# Reading a Lectin Surface Through a Nanobody's Loops

A phenylalanine sits in a loop on the surface of this target, with a glutamate two positions before it, so a greasy aromatic ring and a negative charge lie almost side by side. The protein is a C-type lectin from Anolis, a member of a family best known for binding sugars, and the sequence shown may be one domain of it. The binder is a nanobody, whose three variable loops (CDR1, CDR2 and CDR3) do most of the touching.

Target sequence: MARKRVFHLSLCTFLITSLFFRGFEAGVCPENWIQNQNSCFGVILQKLSWPEAEIDCQTYGKHGHLASFQTKSEWDLVAKYVVANFKDVEDIWVGLEDSRRTRQWTWVDRTPLTFFPWNIGEPNNKGGKEYCAHTTIGEGYKKLNDANCEIFKSYLCKSRLL

Starting nanobody: QVQLVESGGGLVQAGASLRLSCAASGSIDPSYIGRFGWYRQAPGKQRELVAAISLSGIYTNYADSVKGRFTISRDRAKNMVYLQMNSLKPEDTAVYYCNFKNFEGYDPEESWGQGTQVTVSS

Modelled complex:
């Protein structure tokens, strides 16, 4: 079932292969995505509100979401990837949200919140309606800001390697 | 359920202006995030986003090909969305569609209008 085109097989095998997720082949990340261990990360240039971006990320690979980060090394690797490959992108949504509006931030993929590098003075809830987090070019994509979730931004998806 | 009806399309000469209108009916809960968009589809091409506006009316997004020429706006009281199209070019010829998405939790609702034809002659 490796790198090949559709093959002539039984209905069971055909159904299993047809359940593969958008843009993924076994053992590899999508084109122009970067791999870290068993995770794939990709920037989507289309500008969407935070919830629409999350829904779109869910269409990529297995367990697609707006990206979460567990370690500084993972964060730094992805920031380097973004800086190197996406010169014209300013702000990028990530999967950190304050969904209950209690200032208790959580990753949308429900992974543990063990690493989240807020920018100086963030989260500041400027305007009183900033419940979603993004990274920005001004800090080399290494810091988080909060923002109004309605704003249209490019976004970073994370999925698992198949 | 939100229903959408477009109007204002037609045949115009290059350089002219045209204003599209989209009348929205049905319940829209303002506490949820959502947005209206204008999309277009030219013959033989894929449907593409032209402009989007948040339910609040504050945040907008435009395709690069229309920036500075087109303006999306929303009249929340009348539940109308407009696309003001200035300096029209033959490549703007397409069927224009109004679209609505509402992100009620993780159950998005989406509505499309029937489309209105815009034809720009040289």

Both chains are numbered sequentially as shown, not by an antibody scheme. The phenylalanine is Phe152 and the glutamate Glu150. Beside them lie Lys47 and Asn148, and further along is a helical patch of Trp50, Pro51, Glu52 and Ile55. In the starting model, CDR2 covers Phe152 and Glu150, while CDR3 reaches the helix, with binder Phe103 on Pro51 and Ile55 and binder Lys101 in a salt bridge with Glu52. Binder Ile33, in CDR1, sits between the two areas.

Nothing here was measured in a laboratory: the structures are computed, and each effect is judged by how a structure prediction model scores the interface. At each step, changes are made to the best design so far, called the parent.

## 1. I53F + N61S

The thing to know about I53F + N61S, both in CDR2, is that the pair is predicted to weaken the interaction with the target, and by a large margin. The starting design remains the parent. Ile53 only grazes target Phe152, and the larger Phe53 does no more. Asn61 packs against Lys47 and Phe152; Ser61 keeps Phe152 but loses Lys47. Elsewhere, binder Tyr106 gains packing on target Val108. A likely reason for the drop is that serine is too short to span both target residues, though the two changes are not separated.

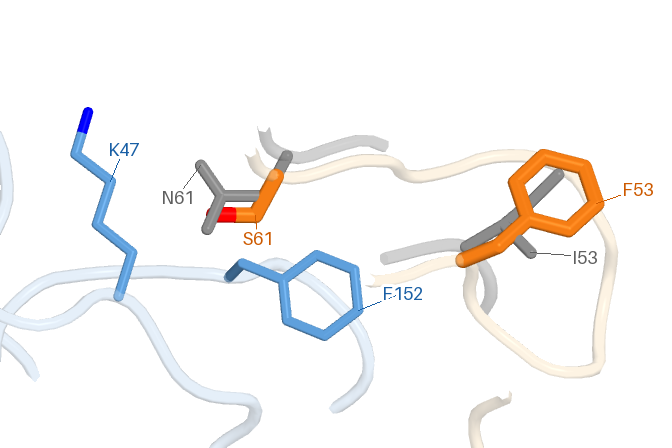
Close-up of N61S and I53F near target residues Lys47 and Phe152, with the old side chains in gray, the new ones in orange and the target in blue. The close-ups each come from a single predicted structure, whose polar contacts are dashed; the description keeps to bonds found in a majority of the models.

## 2. R35H + D107T

Re: R35H + D107T on this binder, in CDR1 and CDR3: it is predicted to bind the target more tightly, a plain gain, and becomes the new parent. Arg35 forms a salt bridge with target Glu52 and packs on Phe152. His35 gives up the salt bridge and keeps the packing. Residue 107 has no steady target contact as either Asp or Thr. The loss of a salt bridge may be tolerable because binder Lys101 still supplies a positive charge to Glu52. That explains why little is lost, not why the score rises, and the share owed to D107T is unknown.

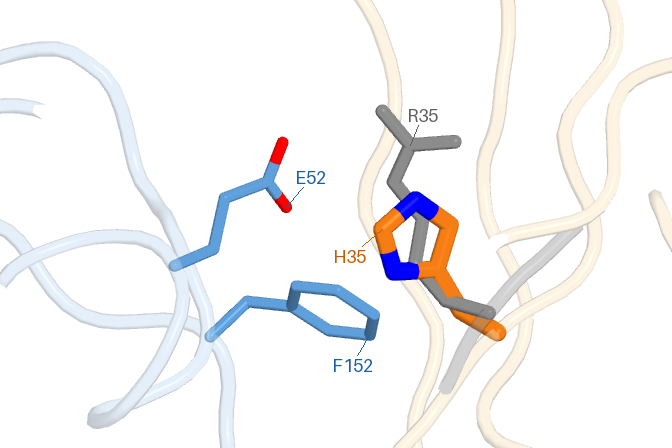
Close-up of R35H beside target residues Glu52 and Phe152.

## 3. I33L + F103Y

Judged against the parent, I33L + F103Y is predicted to confer much weaker binding to the target, so the parent stays. In CDR1, Ile33 packs on Pro51, Cys149 and Glu150; Leu33 holds the first two but lets go of Glu150. In CDR3, Tyr103 keeps all of Phe103's packing on Pro51, Glu52 and Ile55 and adds a hydrogen bond to Glu52. On paper that is a gain, yet it does not rescue the pair. Perhaps the differently branched leucine fits this spot less well than isoleucine.

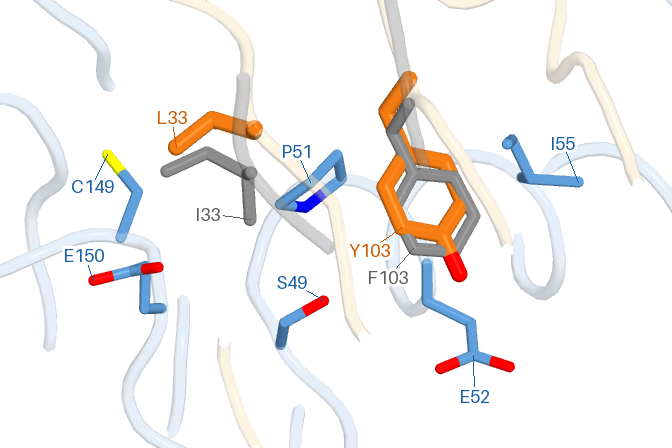
Close-up of F103Y and I33L among target residues Ser49, Pro51, Glu52, Ile55, Cys149 and Glu150.

## 4. S54T + Y106F

Put simply, S54T + Y106F is predicted to let this binder stick to the target about as well as before, and the parent is kept. In CDR2, Ser54 packs on Glu150, and Thr54 reaches Phe152 as well. In CDR3, Tyr106 packs on Trp50 and Pro51 and hydrogen-bonds to Glu97. Phe106 cannot make that bond, but it spreads over Trp50, Pro51, Glu54, Ile55 and Val108. Two other contacts go: the hydrogen bond from Ser56's backbone to Glu150, and Tyr59's packing on Asn148. The added nonpolar packing may offset the lost polar contacts.

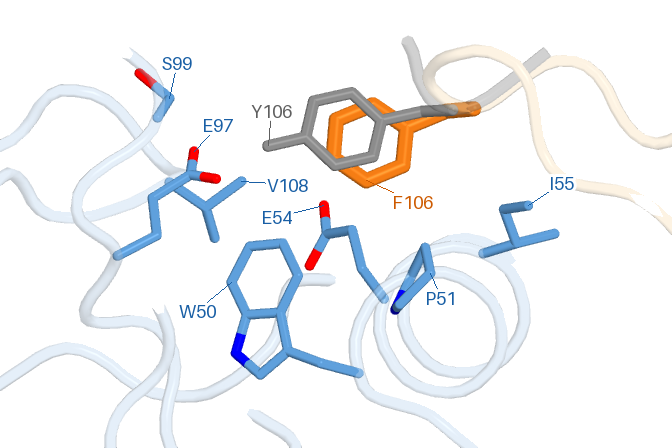
Close-up of Y106F with target residues Trp50, Pro51, Glu54, Ile55, Glu97, Ser99 and Val108.

## 5. P30D + I53L

The thing to know about P30D + I53L is that it is predicted to strengthen the interaction with the target, again plainly, and it becomes the parent. The contacts do not say why. Position 30, in CDR1, has no steady contact with the target before or after. In CDR2, Ile53 just grazes Phe152, and Leu53 loses even that. Any benefit must be indirect, and nothing here shows which of the two changes brings it.

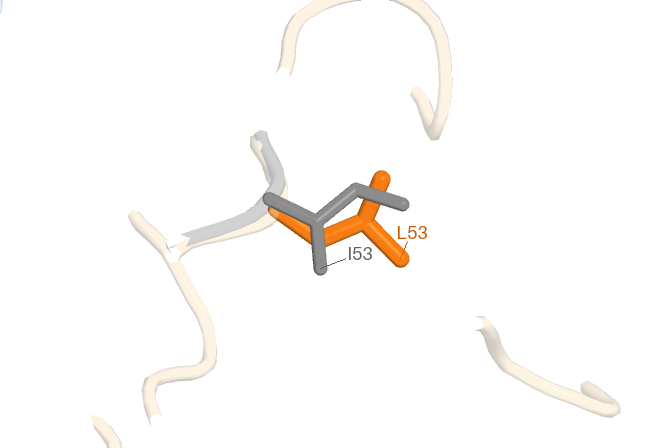
Close-up of I53L, where no target residue is close enough to be drawn.

## 6. S54W + Y59L

Re: S54W + Y59L on this binder: it is predicted to bind the target far more loosely, and the parent stands. Both positions are in CDR2. Ser54 is a small residue packed on Glu150, while Tyr59 lies across Asn148, Glu150, Ile151 and Phe152. With Trp54 and Leu59 the model no longer places the binder with confidence, so no new contacts can be read. One plausible cause is the loss of an aromatic ring from the center of this surface; the bulk of Trp54 may also matter.

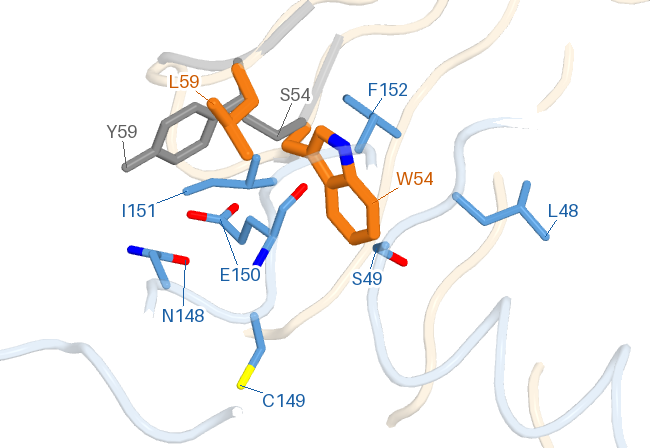
Close-up of Y59L and S54W, laid onto the earlier design's pose, with target residues Leu48, Ser49, Asn148, Cys149, Glu150, Ile151 and Phe152.

## 7. I33F + Y106W

Judged against the parent, I33F + Y106W is expected to confer strongly diminished binding, and it is not carried forward. Phe33 still packs on Cys149 and Glu150 but loses Pro51. Trp106 keeps Tyr106's packing on Trp50 and Pro51 but not its hydrogen bond to Glu97. Both new side chains are larger than the old, and crowding is a reasonable guess. The modest loss of contacts does not by itself account for so large a fall.

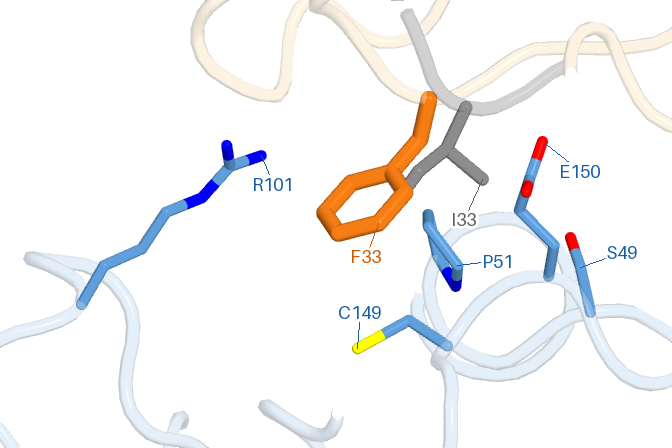
Close-up of I33F with target residues Ser49, Pro51, Arg101, Cys149 and Glu150.

## 8. L55F + S56E

Put simply, L55F + S56E is predicted to make this binder stick to the target much less tightly, so the parent is unchanged. These neighbors sit at the tip of CDR2. Leu55 makes only a glancing contact with Glu150, but Ser56 hydrogen-bonds to it through both backbone and side chain. Once they become Phe55 and Glu56, the model gives no trustworthy placement. Glu56 would bring a second negative charge up to Glu150, and repulsion between them is the likeliest problem.

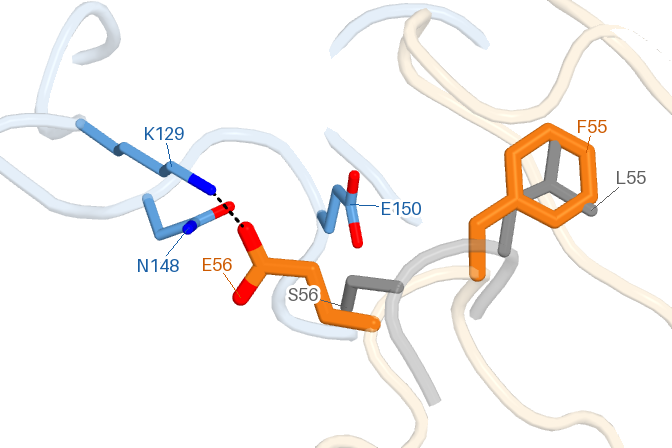
Close-up of S56E and L55F with target residues Lys129, Asn148 and Glu150.

## 9. I33L + N61D

The thing to know about I33L + N61D is that it is predicted to weaken the interaction with the target severely; the parent remains. Leu33 again keeps Pro51 and Cys149 and loses Glu150. In the parent, Asn61's side chain hydrogen-bonds to the backbone of Lys47 and packs on Phe152. Asp61 retains only the packing. A negative charge might seem welcome near a lysine, but the lost bond is to that lysine's backbone, so the opposite charge may be little compensation.

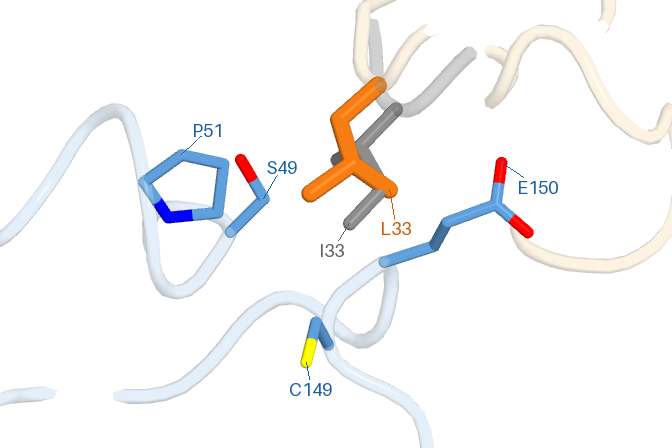
Close-up of I33L with target residues Ser49, Pro51, Cys149 and Glu150.

## 10. H35T + S56D

Re: H35T + S56D on this binder: the prediction is much looser binding, and the parent is retained. His35, in CDR1, now makes only light contact with Glu52 and Phe152, whereas Ser56 holds Glu150 with two hydrogen bonds. The altered binder has no reliable modelled position, so its contacts are unknown. As with a glutamate here, Asp56 would set like charges against each other at Glu150, which may be the main fault, though H35T could contribute.

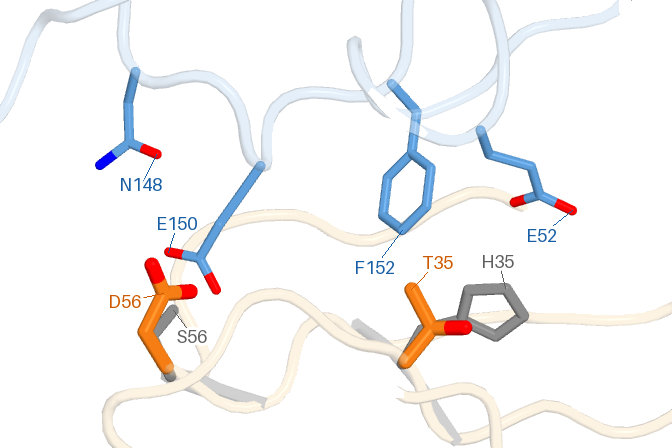
Close-up of H35T and S56D, laid onto the earlier design's pose, with target residues Glu52, Asn148, Glu150 and Phe152.

## 11. I33V + Y59N

Judged against the parent, I33V + Y59N is predicted to confer diminished binding, a plain loss, and it is set aside. Val33 keeps all three of Ile33's contacts: Pro51, Cys149 and Glu150. Asn59 gains a hydrogen bond to Glu150 and still packs on Ile151 and Phe152, but it no longer touches Asn148. The hydrogen bond from Ser56's backbone to Glu150 also disappears. The new polar contact probably does not replace the broad surface of the tyrosine ring.

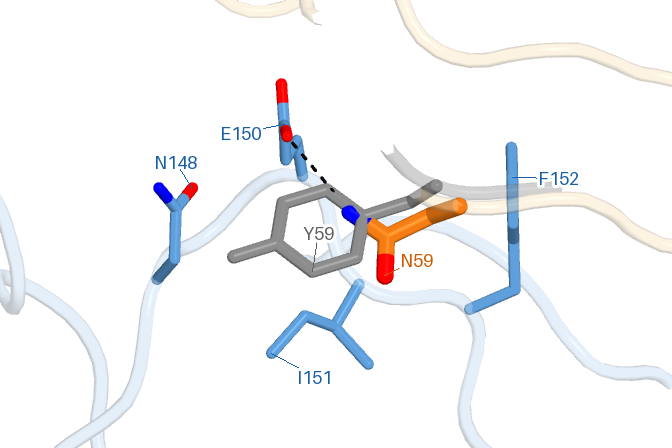
Close-up of Y59N with target residues Asn148, Glu150, Ile151 and Phe152.

## 12. Y59F + P108V

Put simply, Y59F + P108V is predicted to make this binder stick to the target just about as before, and the parent is kept. Phe59 packs on the same four residues as Tyr59: Asn148, Glu150, Ile151 and Phe152. In CDR3, binder Val108 packs on Ile55 just as Pro108 does, and binder Tyr106 adds packing on target Val108. Both replacements preserve the nonpolar character of their positions, which fits the unchanged result. At position 59, the ring seems to matter more than its hydroxyl.

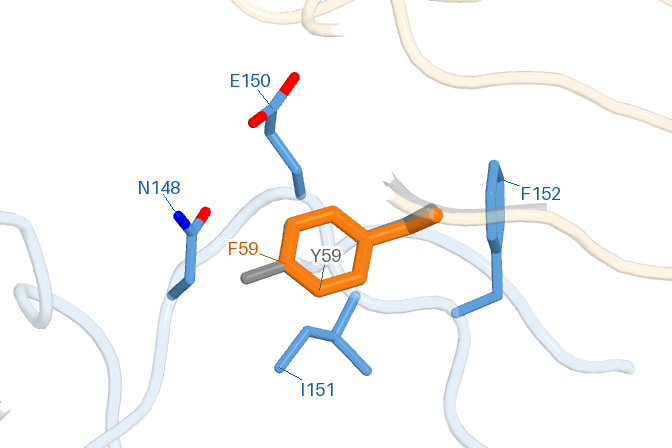
Close-up of Y59F with target residues Asn148, Glu150, Ile151 and Phe152.

## 13. H35G + P108E

The thing to know about H35G + P108E is that it is predicted to weaken the interaction with the target by a wide margin, leaving the parent in place. His35 lightly touches Glu52 and Phe152, and Pro108 packs on Ile55. With Gly35 and Glu108, the complex cannot be modelled with confidence. Glu108 would put a charge where a nonpolar residue had met a nonpolar isoleucine, a poor match that may explain much of the loss. Gly35 also removes a whole side chain, so blame cannot be divided.

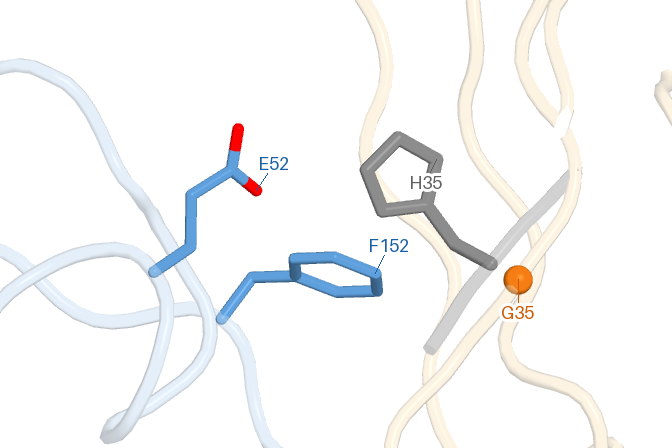
Close-up of H35G, laid onto the earlier design's pose, with target residues Glu52 and Phe152.

## 14. T60W + Y106H

Re: T60W + Y106H on this binder: it is predicted to bind the target more loosely, a plain loss, and the parent continues. In CDR2, Thr60 grazes Phe152, and the much larger Trp60 manages nothing more. The clearer difference is in CDR3, where Tyr106 packs on Trp50 and Pro51 and hydrogen-bonds to Glu97, while His106 has no steady contact at all. The smaller, more polar histidine is probably a poorer partner for Trp50 and Pro51.

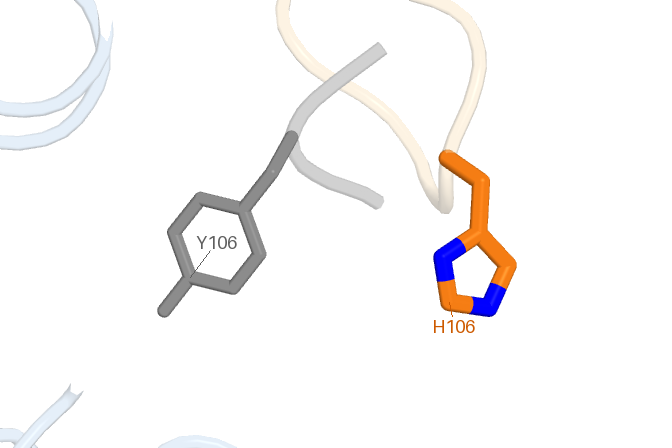
Close-up of Y106H, with the old binder laid onto the new pose and no target residue close enough to be drawn.

## 15. S54N + F103H

Judged against the parent, S54N + F103H is predicted to confer far weaker binding, and it goes no further. Asn54 hydrogen-bonds to Glu150 and packs on Phe152. His103 stays on Glu52 and Ile55 but loses Pro51. His35 gains a hydrogen bond to Glu52, yet three contacts vanish: Lys101's salt bridge with Glu52, the hydrogen bond from Ser56's backbone to Glu150, and Asn61's bond to the backbone of Lys47. A polar ring in place of Phe103 probably suits this largely nonpolar spot less well.

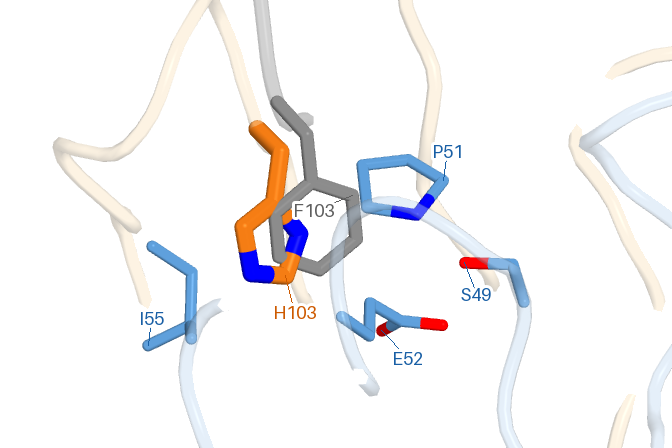
Close-up of F103H with target residues Ser49, Pro51, Glu52 and Ile55.

## 16. I33Y + Y59R

Put simply, I33Y + Y59R is predicted to make this binder stick to the target far less tightly, and the parent holds. Ile33 packs on Pro51, Cys149 and Glu150, and Tyr59 on Asn148, Glu150, Ile151 and Phe152. Neither set of contacts can be traced afterward, because the model is unsure where the binder sits. Arg59 could in principle attract Glu150, but it lacks the aromatic ring that covers the neighboring residues, and that may cost more than the charge returns.

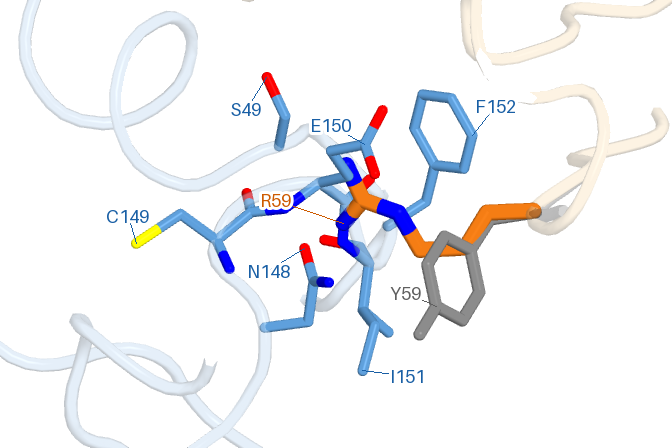
Close-up of Y59R, laid onto the earlier design's pose, with target residues Ser49, Asn148, Cys149, Glu150, Ile151 and Phe152.

## 17. S56N + F103Y

The thing to know about S56N + F103Y is that it is predicted to weaken the interaction with the target greatly; the parent stays. Asn56 loses both of Ser56's hydrogen bonds to Glu150 and merely brushes Asn148 and Glu150, although the backbone of Leu55 picks up a bond to Glu150. Tyr103 keeps Phe103's packing and again adds a hydrogen bond to Glu52. Asparagine is polar too, so polarity alone is not enough at position 56; its larger size may be the difficulty.

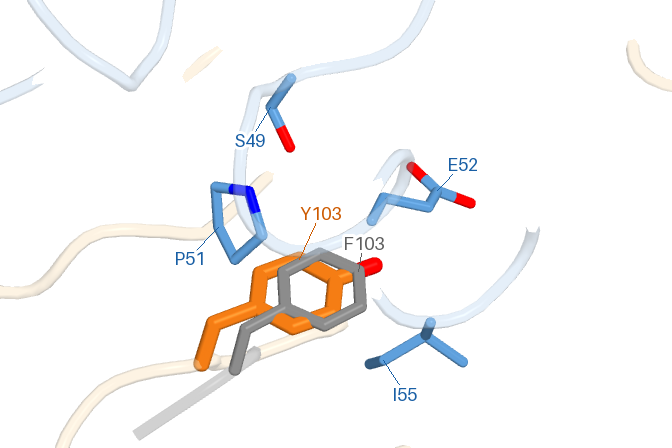
Close-up of F103Y with target residues Ser49, Pro51, Glu52 and Ile55.

## 18. S56D + N61T

Re: S56D + N61T on this binder: it is predicted to bind the target far more loosely, so the parent is unchanged. Ser56 supplies two hydrogen bonds to Glu150, and Asn61 bonds to the backbone of Lys47 while packing on Phe152. With Asp56 and Thr61 the model settles on no dependable arrangement. The negative charge of Asp56 facing Glu150 is again the simplest explanation, with any effect of Thr61 hidden behind it.

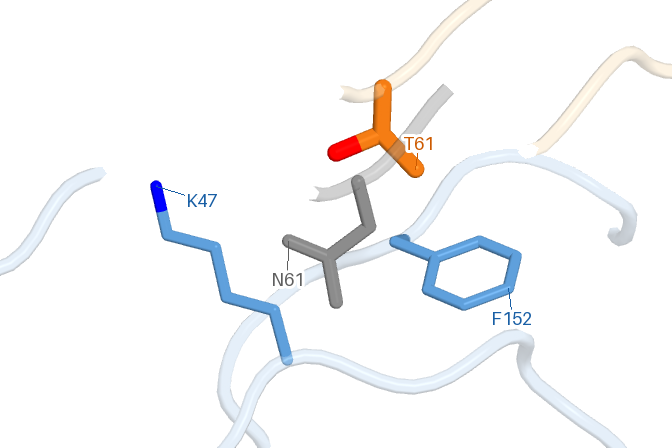
Close-up of N61T with target residues Lys47 and Phe152.

## The best design

The best design overall is the parent that emerged from step 5. It carries R35H, D107T, P30D and I53L, and is predicted to bind better than the starting nanobody.

Final nanobody: QVQLVESGGGLVQAGASLRLSCAASGSIDDSYIGHFGWYRQAPGKQRELVAALSLSGIYTNYADSVKGRFTISRDRAKNMVYLQMNSLKPEDTAVYYCNFKNFEGYTPEESWGQGTQVTVSS

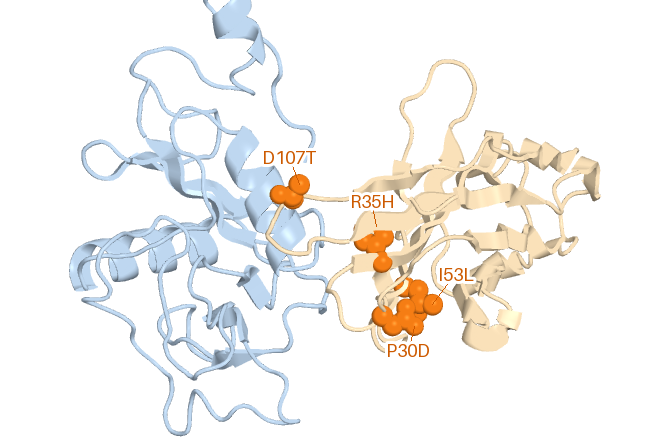
The whole final complex, with the target in pale blue, the binder in pale orange and the side chains that differ from the start shown as orange spheres.

## What this target wants from a binder

Every step paired two changes, so these lessons are what the predictions favor, not verdicts on single residues.

Around Phe152 and Glu150, they favor an aromatic ring at position 59: Phe is tolerated, while Leu, Asn and Arg all appear in weaker pairs. Position 56 favors a small serine that can hydrogen-bond to Glu150. Asp, Glu and Asn all accompany large losses, and the acids are best avoided beside that glutamate. Position 61 favors asparagine, which reaches both Lys47 and Phe152; Ser, Asp and Thr all sit in much weaker pairs. At position 54, Thr is tolerated, but Trp and Asn come with large losses.

Toward the helix, position 103 favors phenylalanine. Tyr fails twice in company despite an extra hydrogen bond, and His fails once. Position 106 favors Tyr or Phe over His or Trp, and position 108 a nonpolar Pro or Val over Glu. Lys101, never varied, pairs with Glu52 and is worth keeping.

Between these areas, isoleucine is the safest choice at position 33, since Leu, Val, Phe and Tyr all occur in weaker pairs. At position 35, His arrives with a gain, whereas Thr and Gly arrive with large losses. Finally, both improvements include changes that make no steady contact with the target, a reminder that the visible interface does not explain everything.